Mutations in a minibinder against small ribosomal subunit protein bS6m

The target is small ribosomal subunit protein bS6m, from Bilateria.

Target sequence: MPRYELALILKAMQRPETAAALRRTVETLMERGAVVRNLENLGERLLPYKMSKHNQRHTRGSYFLVDFYAAPSILNELLDHLHRDVDVVRPTVLKKEEQVSTSICCGAPLFPVNTQA

Starting binder sequence: NEFFEEYEELTFEIMLESARIYYRGLKKALLGESGELSDEDYEEAREMAREAFEKYLEKKAKQ

Folding the sequences together gives this model.
Amino acid sequence: MPRYELALILKAMQRPETAAALRRTVETLMERGAVVRNLENLGERLLPYKMSKHNQRHTRGSYFLVDFYAAPSILNELLDHLHRDVDVVRPTVLKKEEQVSTSICCGAPLFPVNTQA
Amino acid sequence: NEFFEEYEELTFEIMLESARIYYRGLKKALLGESGELSDEDYEEAREMAREAFEKYLEKKAKQ
């Protein structure tokens, strides 16, 4: 399964509400067959620009990263679900490369070069 | 039958690890705690994984 990173920006909330939103997010991933590899809290930050979501303007958010494996087919449903969550300001999914070395040691690559081939 | 049982156990173990990762992340991120999960945390992670696994099987059965 391809590897992805979910960058999740939640509105600034108290701990119980934040935990509930994270739980819903991870549960949605698991229910759709994703394998969660890591959950990381990047902290509360000012947003790079004011974001309006769910009829509110947000200037601060709590940033989380979720590393996961999943089938590409679930991504649209995952993002649709997260966009409908009132506590989620912005979900963003980036495809992660397998740990592919771009250097060739002794002329023998360990993995295919990540270019399109 | 043994193939399906092994597959289902592997899937549940993966979901259990995902739930454990969630609980470790939650404790660190929100409580400032690092370390091993308590027995209660392990039981909660197992319940979370069971619920997700049941829903996963329901979706798979609809196909």

Every structure here is a computed model, and every binding outcome is a prediction rather than a measurement.

Trial 1. Are I21V, A52R and K59D, made together in the starting binder, affinity-enhancing, affinity-reducing or affinity-neutral?

Result: Predicted to be affinity-reducing. Binder I21 originally lies against target V36, R37 and N38, binder A52 against target M30 and E31, and binder K59 near the like-charged target R32. The variant cannot be placed reliably on the target, and no single mutation can be blamed. The starting binder remains the parent sequence, the best so far and the basis for the next trial.

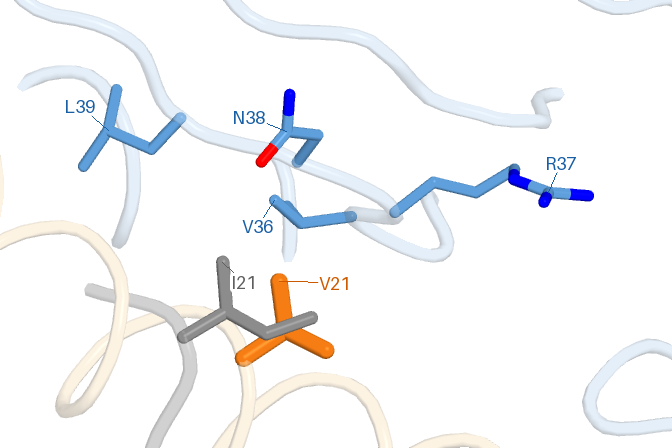
I21V beside target V36, R37, N38 and L39, with the old side chain in gray, the new one in orange and target residues in blue. These views use one predicted model apiece and draw its polar contacts as dashes; only those that persist from model to model count as bonds in the text.

Trial 2. Does L26M, in the first helix, reduce the binder's affinity for the target?

Result: No, predicted affinity stays about the same. Leucine touches target A19, and the longer, more flexible methionine also reaches target L22. Either hydrophobic side chain seems adequate for this patch. The mutation is not kept.

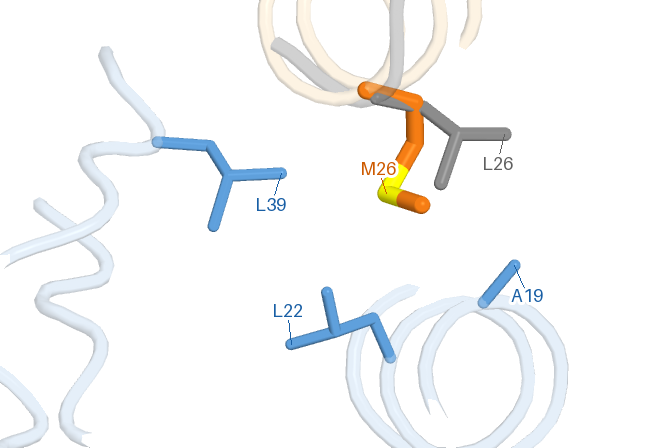
L26M beside target A19, L22 and L39.

Trial 3. Is a binder carrying A19L in its first helix likely to gain or lose affinity?

Result: Likely to lose affinity, by prediction. Binder A19 only grazes target M30, and with leucine there is no dependable model of the complex. The larger side chain may lack room, although no contacts are available to confirm this. The parent sequence stands.

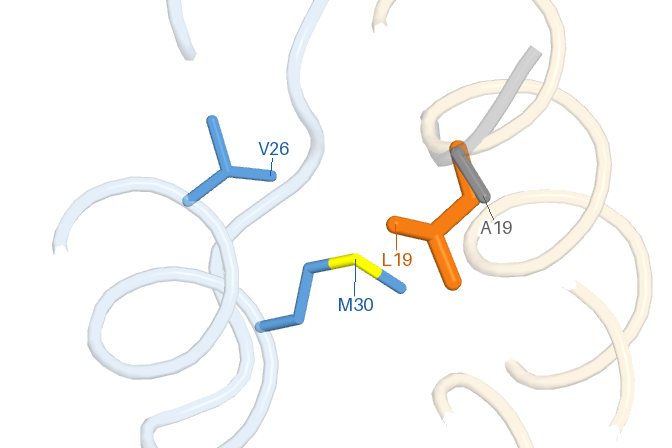
Binder mutation A19L near target V26 and M30.

Trial 4. Would you expect L10I, in the loop before the binder's first helix, to destabilise the complex?

Result: No, the complex is predicted to be greatly stabilised. Leucine has no lasting contact with the target, whereas isoleucine settles against target G33. Binder Y56 and K59 also gain packing against target E31. Branching closer to the backbone may fit the surface that glycine leaves exposed. L10I joins the parent sequence.

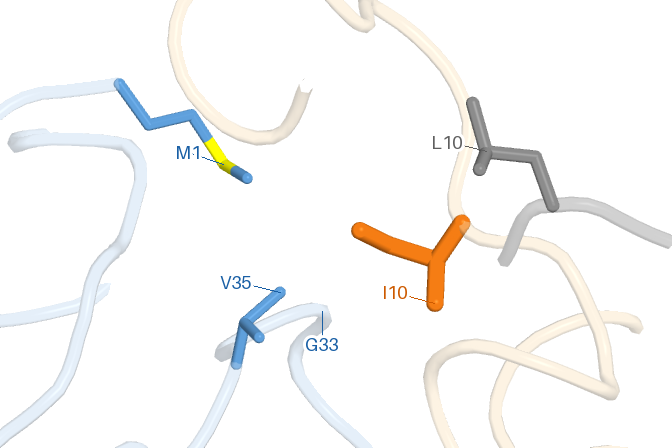
L10I near target M1, G33 and V35, with the old binder laid onto the new pose.

Trial 5. How would you categorise I10V, Y22E and L26V together: affinity-enhancing, affinity-reducing or affinity-neutral?

Result: Strongly affinity-reducing in the prediction. In the parent sequence, I10 touches target G33 and L26 touches target A19. Binder Y22 hydrogen-bonds to the backbone of target A19 and rests on target L22, R23 and V26. The variant finds no convincing binding position. Putting a charge on this largely hydrophobic patch is a plausible cause, but the shorter valines may contribute. None is kept.

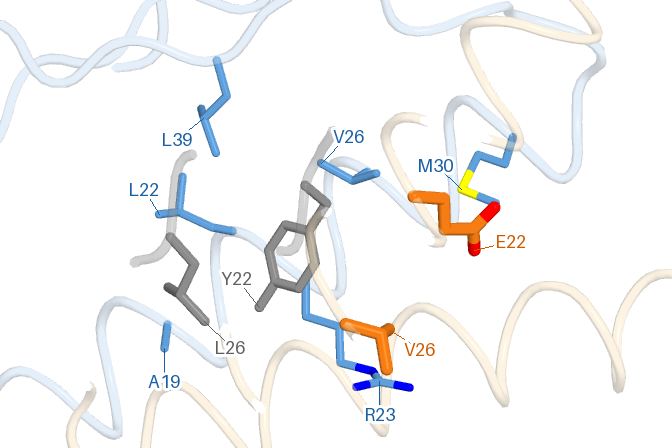
Y22E and L26V, laid onto the earlier design's pose, with target A19, L22, R23, V26, M30 and L39.

Trial 6. Does combining F4E, E54K and Y56F reduce the binder's affinity?

Result: Yes, it reduces predicted affinity sharply. Binder position 4 loses its packing against target Y69, and binder F56 only brushes target E31 and G33, where tyrosine sits snugly. Position 54 has no stable target contact in either form. Binder I10, L30 and K59 also lose packing against target G33, F64 and E31, respectively. Either aromatic position could account for the decline, and all three mutations are dropped.

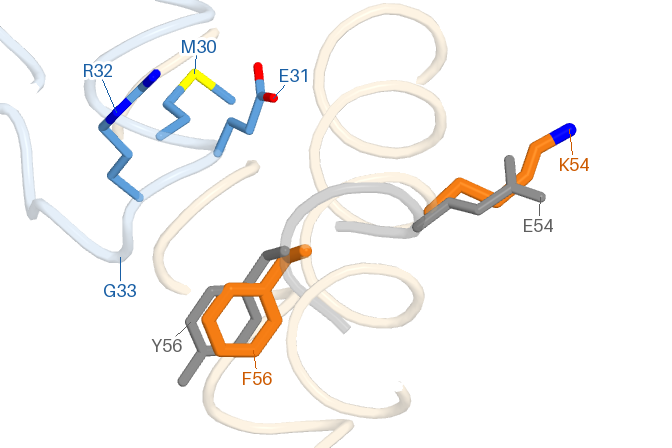
Y56F and E54K with target M30, E31, R32 and G33.

Trial 7. Is the I21N variant likely to gain or lose affinity for the target?

Result: It is predicted to gain affinity. Isoleucine in the binder's first helix lies against target V36, R37 and N38. Asparagine still touches R37 and adds hydrogen bonds to the backbone of V36 and R37, suggesting that its amide suits the exposed edge of this target strand. Binder Y22 gains packing against target L39, as do binder L30 and L31 against target R15. I21N is carried forward.

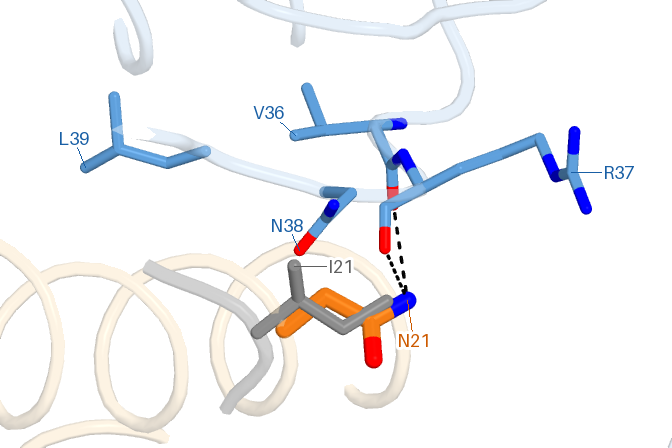
I21N beside target V36, R37, N38 and L39.

Trial 8. Would you expect L31V, late in the binder's first helix, to destabilise the complex?

Result: Yes, the modelled complex is greatly destabilised. Leucine leans on target R15, which the shorter valine hardly reaches, and binder N21 loses its hydrogen bond to the target R37 backbone. New contacts elsewhere, including binder L26 with target L39, do not compensate. Valine's shorter reach and weaker preference for helices may both matter. The parent sequence keeps L31.

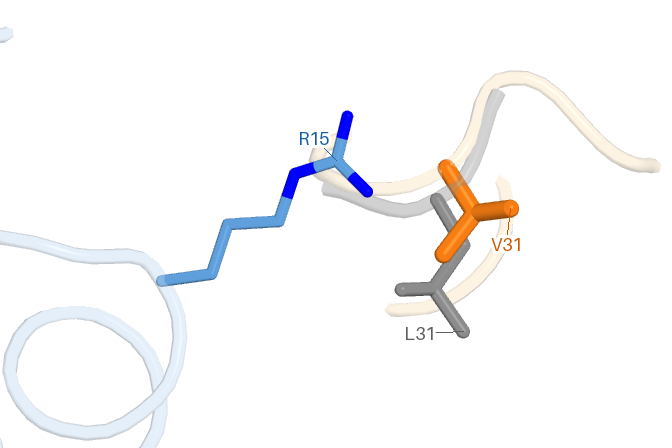
L31V beside target R15.

Trial 9. Is Y56F alone, in the binder's second helix, affinity-enhancing, affinity-reducing or affinity-neutral?

Result: Predicted to be strongly affinity-reducing. Tyrosine rests against target E31 and G33, while phenylalanine merely skims E31. Binder I10, L31 and K59 lose packing against target G33, R15 and E31, respectively. Only a hydroxyl is removed, so that group may help seat the ring, although no hydrogen bond to the target is seen. This mutation could be enough to explain trial 6, and it is not kept.

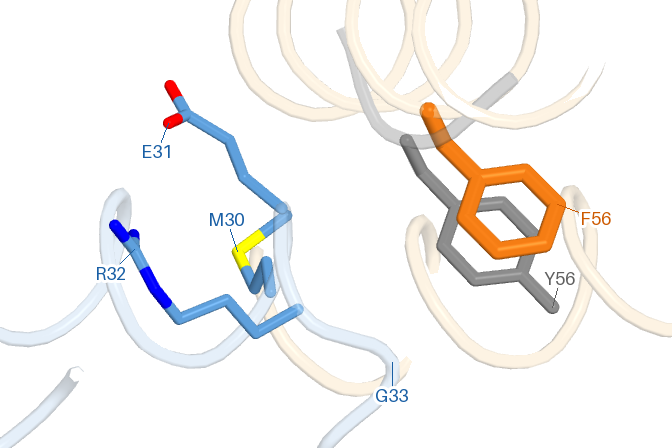
Y56F beside target M30, E31, R32 and G33.

Trial 10. Does K55R, in the second helix, reduce the binder's affinity?

Result: No, it leaves computed affinity about as it is. Lysine and arginine both lie against target E31 and form a salt bridge with it, so either positive side chain appears to serve. A new contact between binder Y7 and target M1 brings no clear benefit. The parent sequence is unchanged.

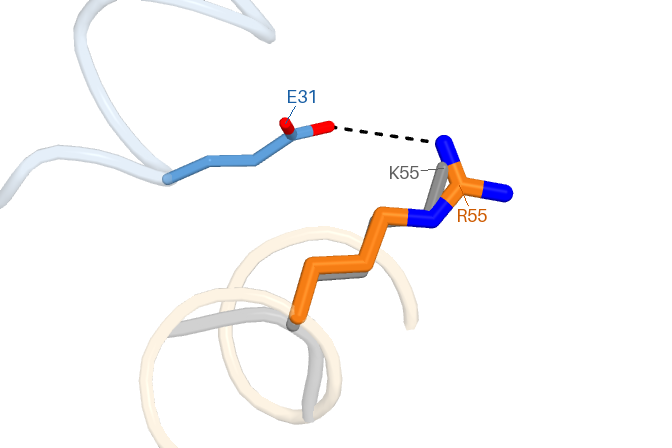
K55R beside target E31.

Trial 11. Is the binder likely to gain or lose affinity with I14V, in its first helix?

Result: Likely neither; predicted affinity holds. Both side chains touch target V35, which suggests that isoleucine's extra carbon adds little here. The mutation is not adopted.

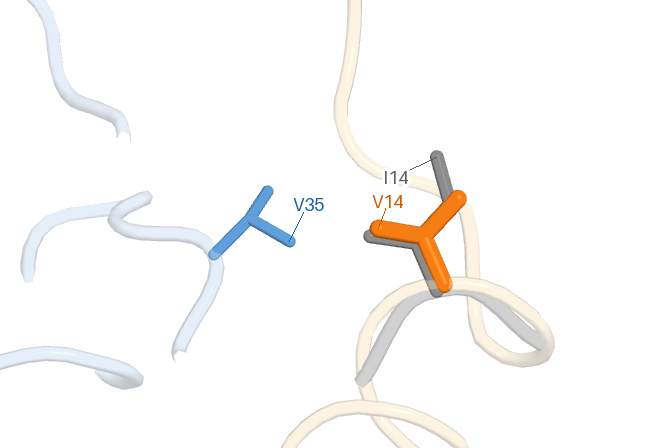
I14V beside target V35.

Trial 12. Would you expect G25I, in the binder's first helix, to destabilise the complex?

Result: Yes, a large destabilisation is predicted. Glycine scarcely meets target L39, while isoleucine presses against target N38 and L39. However, binder S18, N21 and Y22 lose packing against target V36, R37 and L39, respectively. The added bulk probably props the helix away from the target strand. The parent sequence keeps glycine.

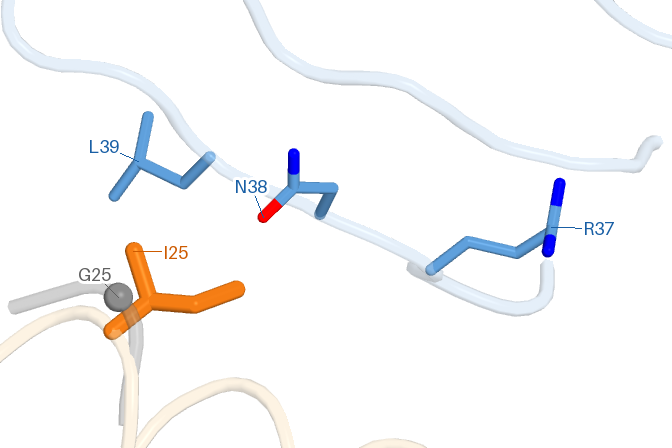
G25I beside target R37, N38 and L39.

Trial 13. How would you categorise S18D, in the binder's first helix: affinity-enhancing, affinity-reducing or affinity-neutral?

Result: Affinity-reducing, by a wide predicted margin. Serine fits against target M30 and V36 and hydrogen-bonds to the V36 backbone. With aspartate, no trustworthy bound arrangement emerges. Aspartate is larger, charged and normally unable to donate a side-chain hydrogen bond, so it is probably a poor match for this close, partly hydrophobic site. It is discarded.

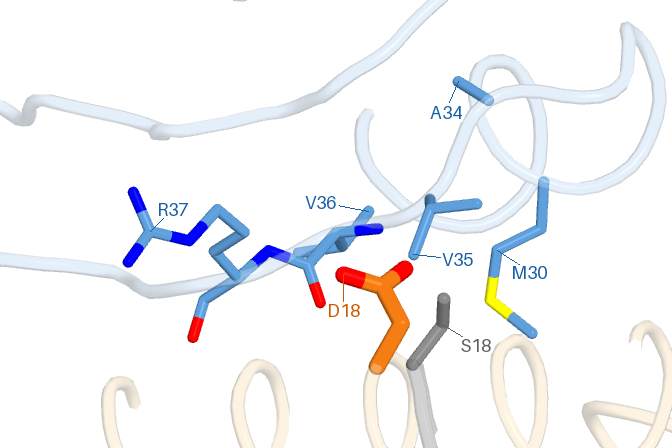
S18D, laid onto the earlier design's pose, with target M30, A34, V35, V36 and R37.

Trial 14. Do E6D, I14T and Y23L together reduce the binder's affinity?

Result: No, they raise predicted affinity. Binder D6 lightly touches target M1, where glutamate has no persistent contact, and binder T14 preserves the packing against target V35. Binder L23 gives up tyrosine's hydrogen bond to target R23, and binder N21 loses its bond to the target R37 backbone. Meanwhile, binder E5 gains a backbone-to-backbone hydrogen bond with target M1, and binder Y7 settles on target M1 and V35. Better seating of the binder's opening loop may outweigh the losses, but no mutation can be credited alone. All three enter the parent sequence.

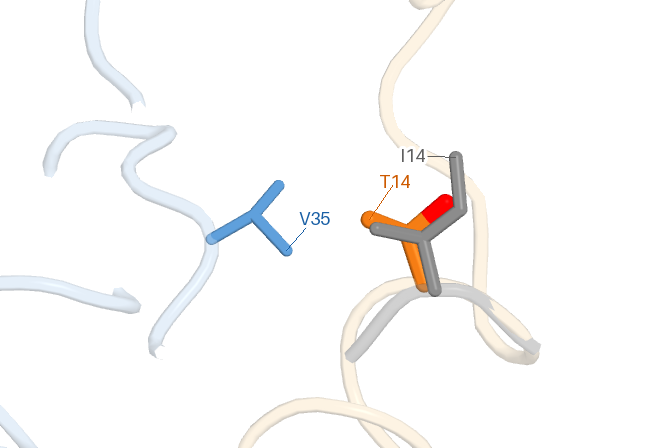
I14T beside target V35.

Trial 15. Is a variant with F4Y, E5N and D41E likely to gain or lose affinity?

Result: Likely neither; affinity is expected to hold. At binder position 4, tyrosine keeps phenylalanine's contact with target P2 and adds target M1. Binder N5 retains the packing against target Y69 and the backbone bond to target M1, which needs no particular side chain. Binder position 41 stays out of steady contact. Elsewhere, binder Y22 gains a hydrogen bond to the target R23 backbone, while binder Y7 and L30 lose contact with target Y69 and T18, respectively. These shifts may cancel out, and the parent sequence stands.

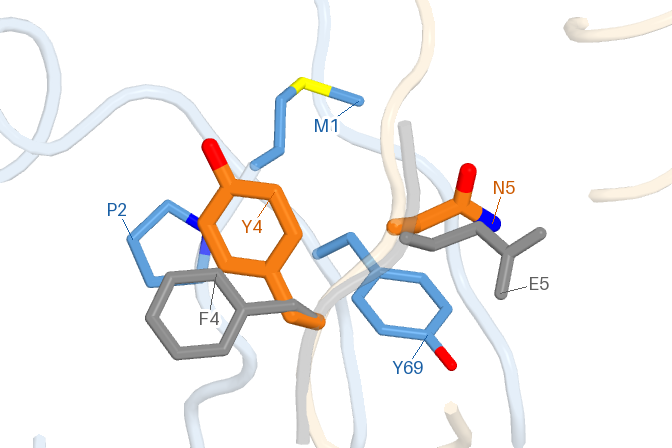
F4Y and E5N with target M1, P2 and Y69.

Trial 16. Would you expect I10H, M15L and L30D together to destabilise the complex?

Result: Yes, the complex is predicted to be much less stable. Binder H10 loses isoleucine's contacts with target M1 and G33, while binder position 15 still touches target M30. Binder D30 forms a salt bridge with target R15, but the backbone hydrogen bond to R15 and leucine's packing against target R15, T18 and A19 disappear. Binder E5 and Y7 also lose contacts, though binder K28 and L31 gain some. Lost hydrophobic packing at positions 10 and 30 is a plausible cause, but their effects cannot be separated. None is kept.

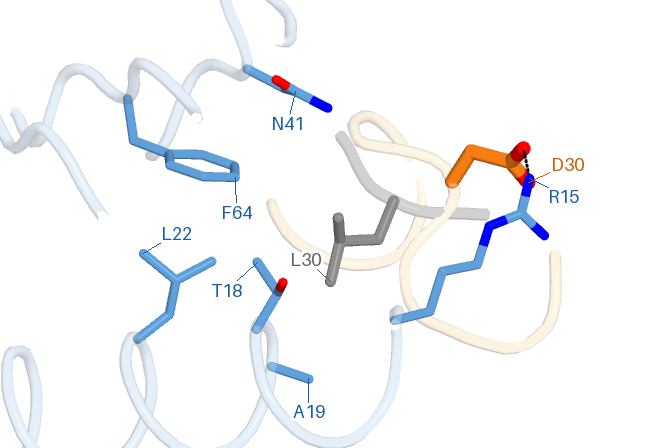
L30D with target R15, T18, A19, L22, N41 and F64.

Trial 17. Is Y22N, in the binder's first helix, affinity-enhancing, affinity-reducing or affinity-neutral?

Result: Strongly affinity-reducing, as modelled. Tyrosine spans target L22, R23, V26 and L39 and hydrogen-bonds to the target A19 backbone, whereas asparagine reaches only V26. Binder L26 shifts from target A19 to L22, and binder M48 loses target V26, though binder E44 gains packing against target R23. Consistent with trial 5, a smaller polar side chain seems unable to replace the ring. The mutation is dropped.

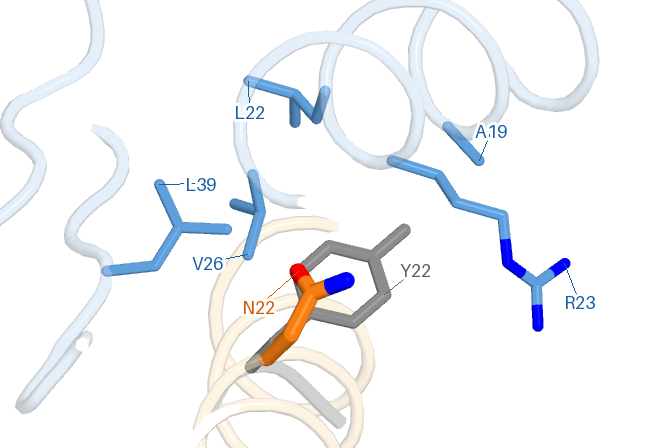
Y22N with target A19, L22, R23, V26 and L39.

The best design overall comes from trial 14. It carries E6D, L10I, I14T, I21N and Y23L, and is predicted to bind far better than the starting binder.

Final binder sequence: NEFFEDYEEITFETMLESARNYLRGLKKALLGESGELSDEDYEEAREMAREAFEKYLEKKAKQ

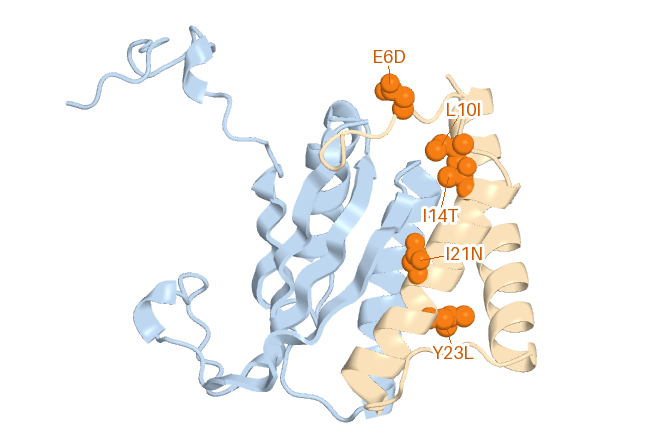
The whole final complex, with the target in pale blue, the binder in pale orange and side chains that differ from the start as orange spheres.

The predictions favour a binder whose first helix lies close against the target's helix and neighbouring strand. That means a small hydrogen-bonding serine at binder position 18, asparagine at 21 to meet the target backbone around V36, tyrosine at 22 to cover target L22, V26 and L39, and little bulk at 19 and 25. Leucine is preferred to valine at binder position 31, although its contact with target R15 does not persist in the final model. Leucine also appears to suit position 30, on evidence from a combined trial only.

Around target E31 and G33, the predictions favour isoleucine at binder position 10 and tyrosine at 56, and accept lysine or arginine at 55. Binder position 14 tolerates isoleucine, valine or, alongside other mutations, threonine, while 26 takes leucine or methionine. The changes to avoid are large side chains at 19 or 25, aspartate at 18, a smaller polar residue at 22, valine at 31 and removal of the hydroxyl at 56.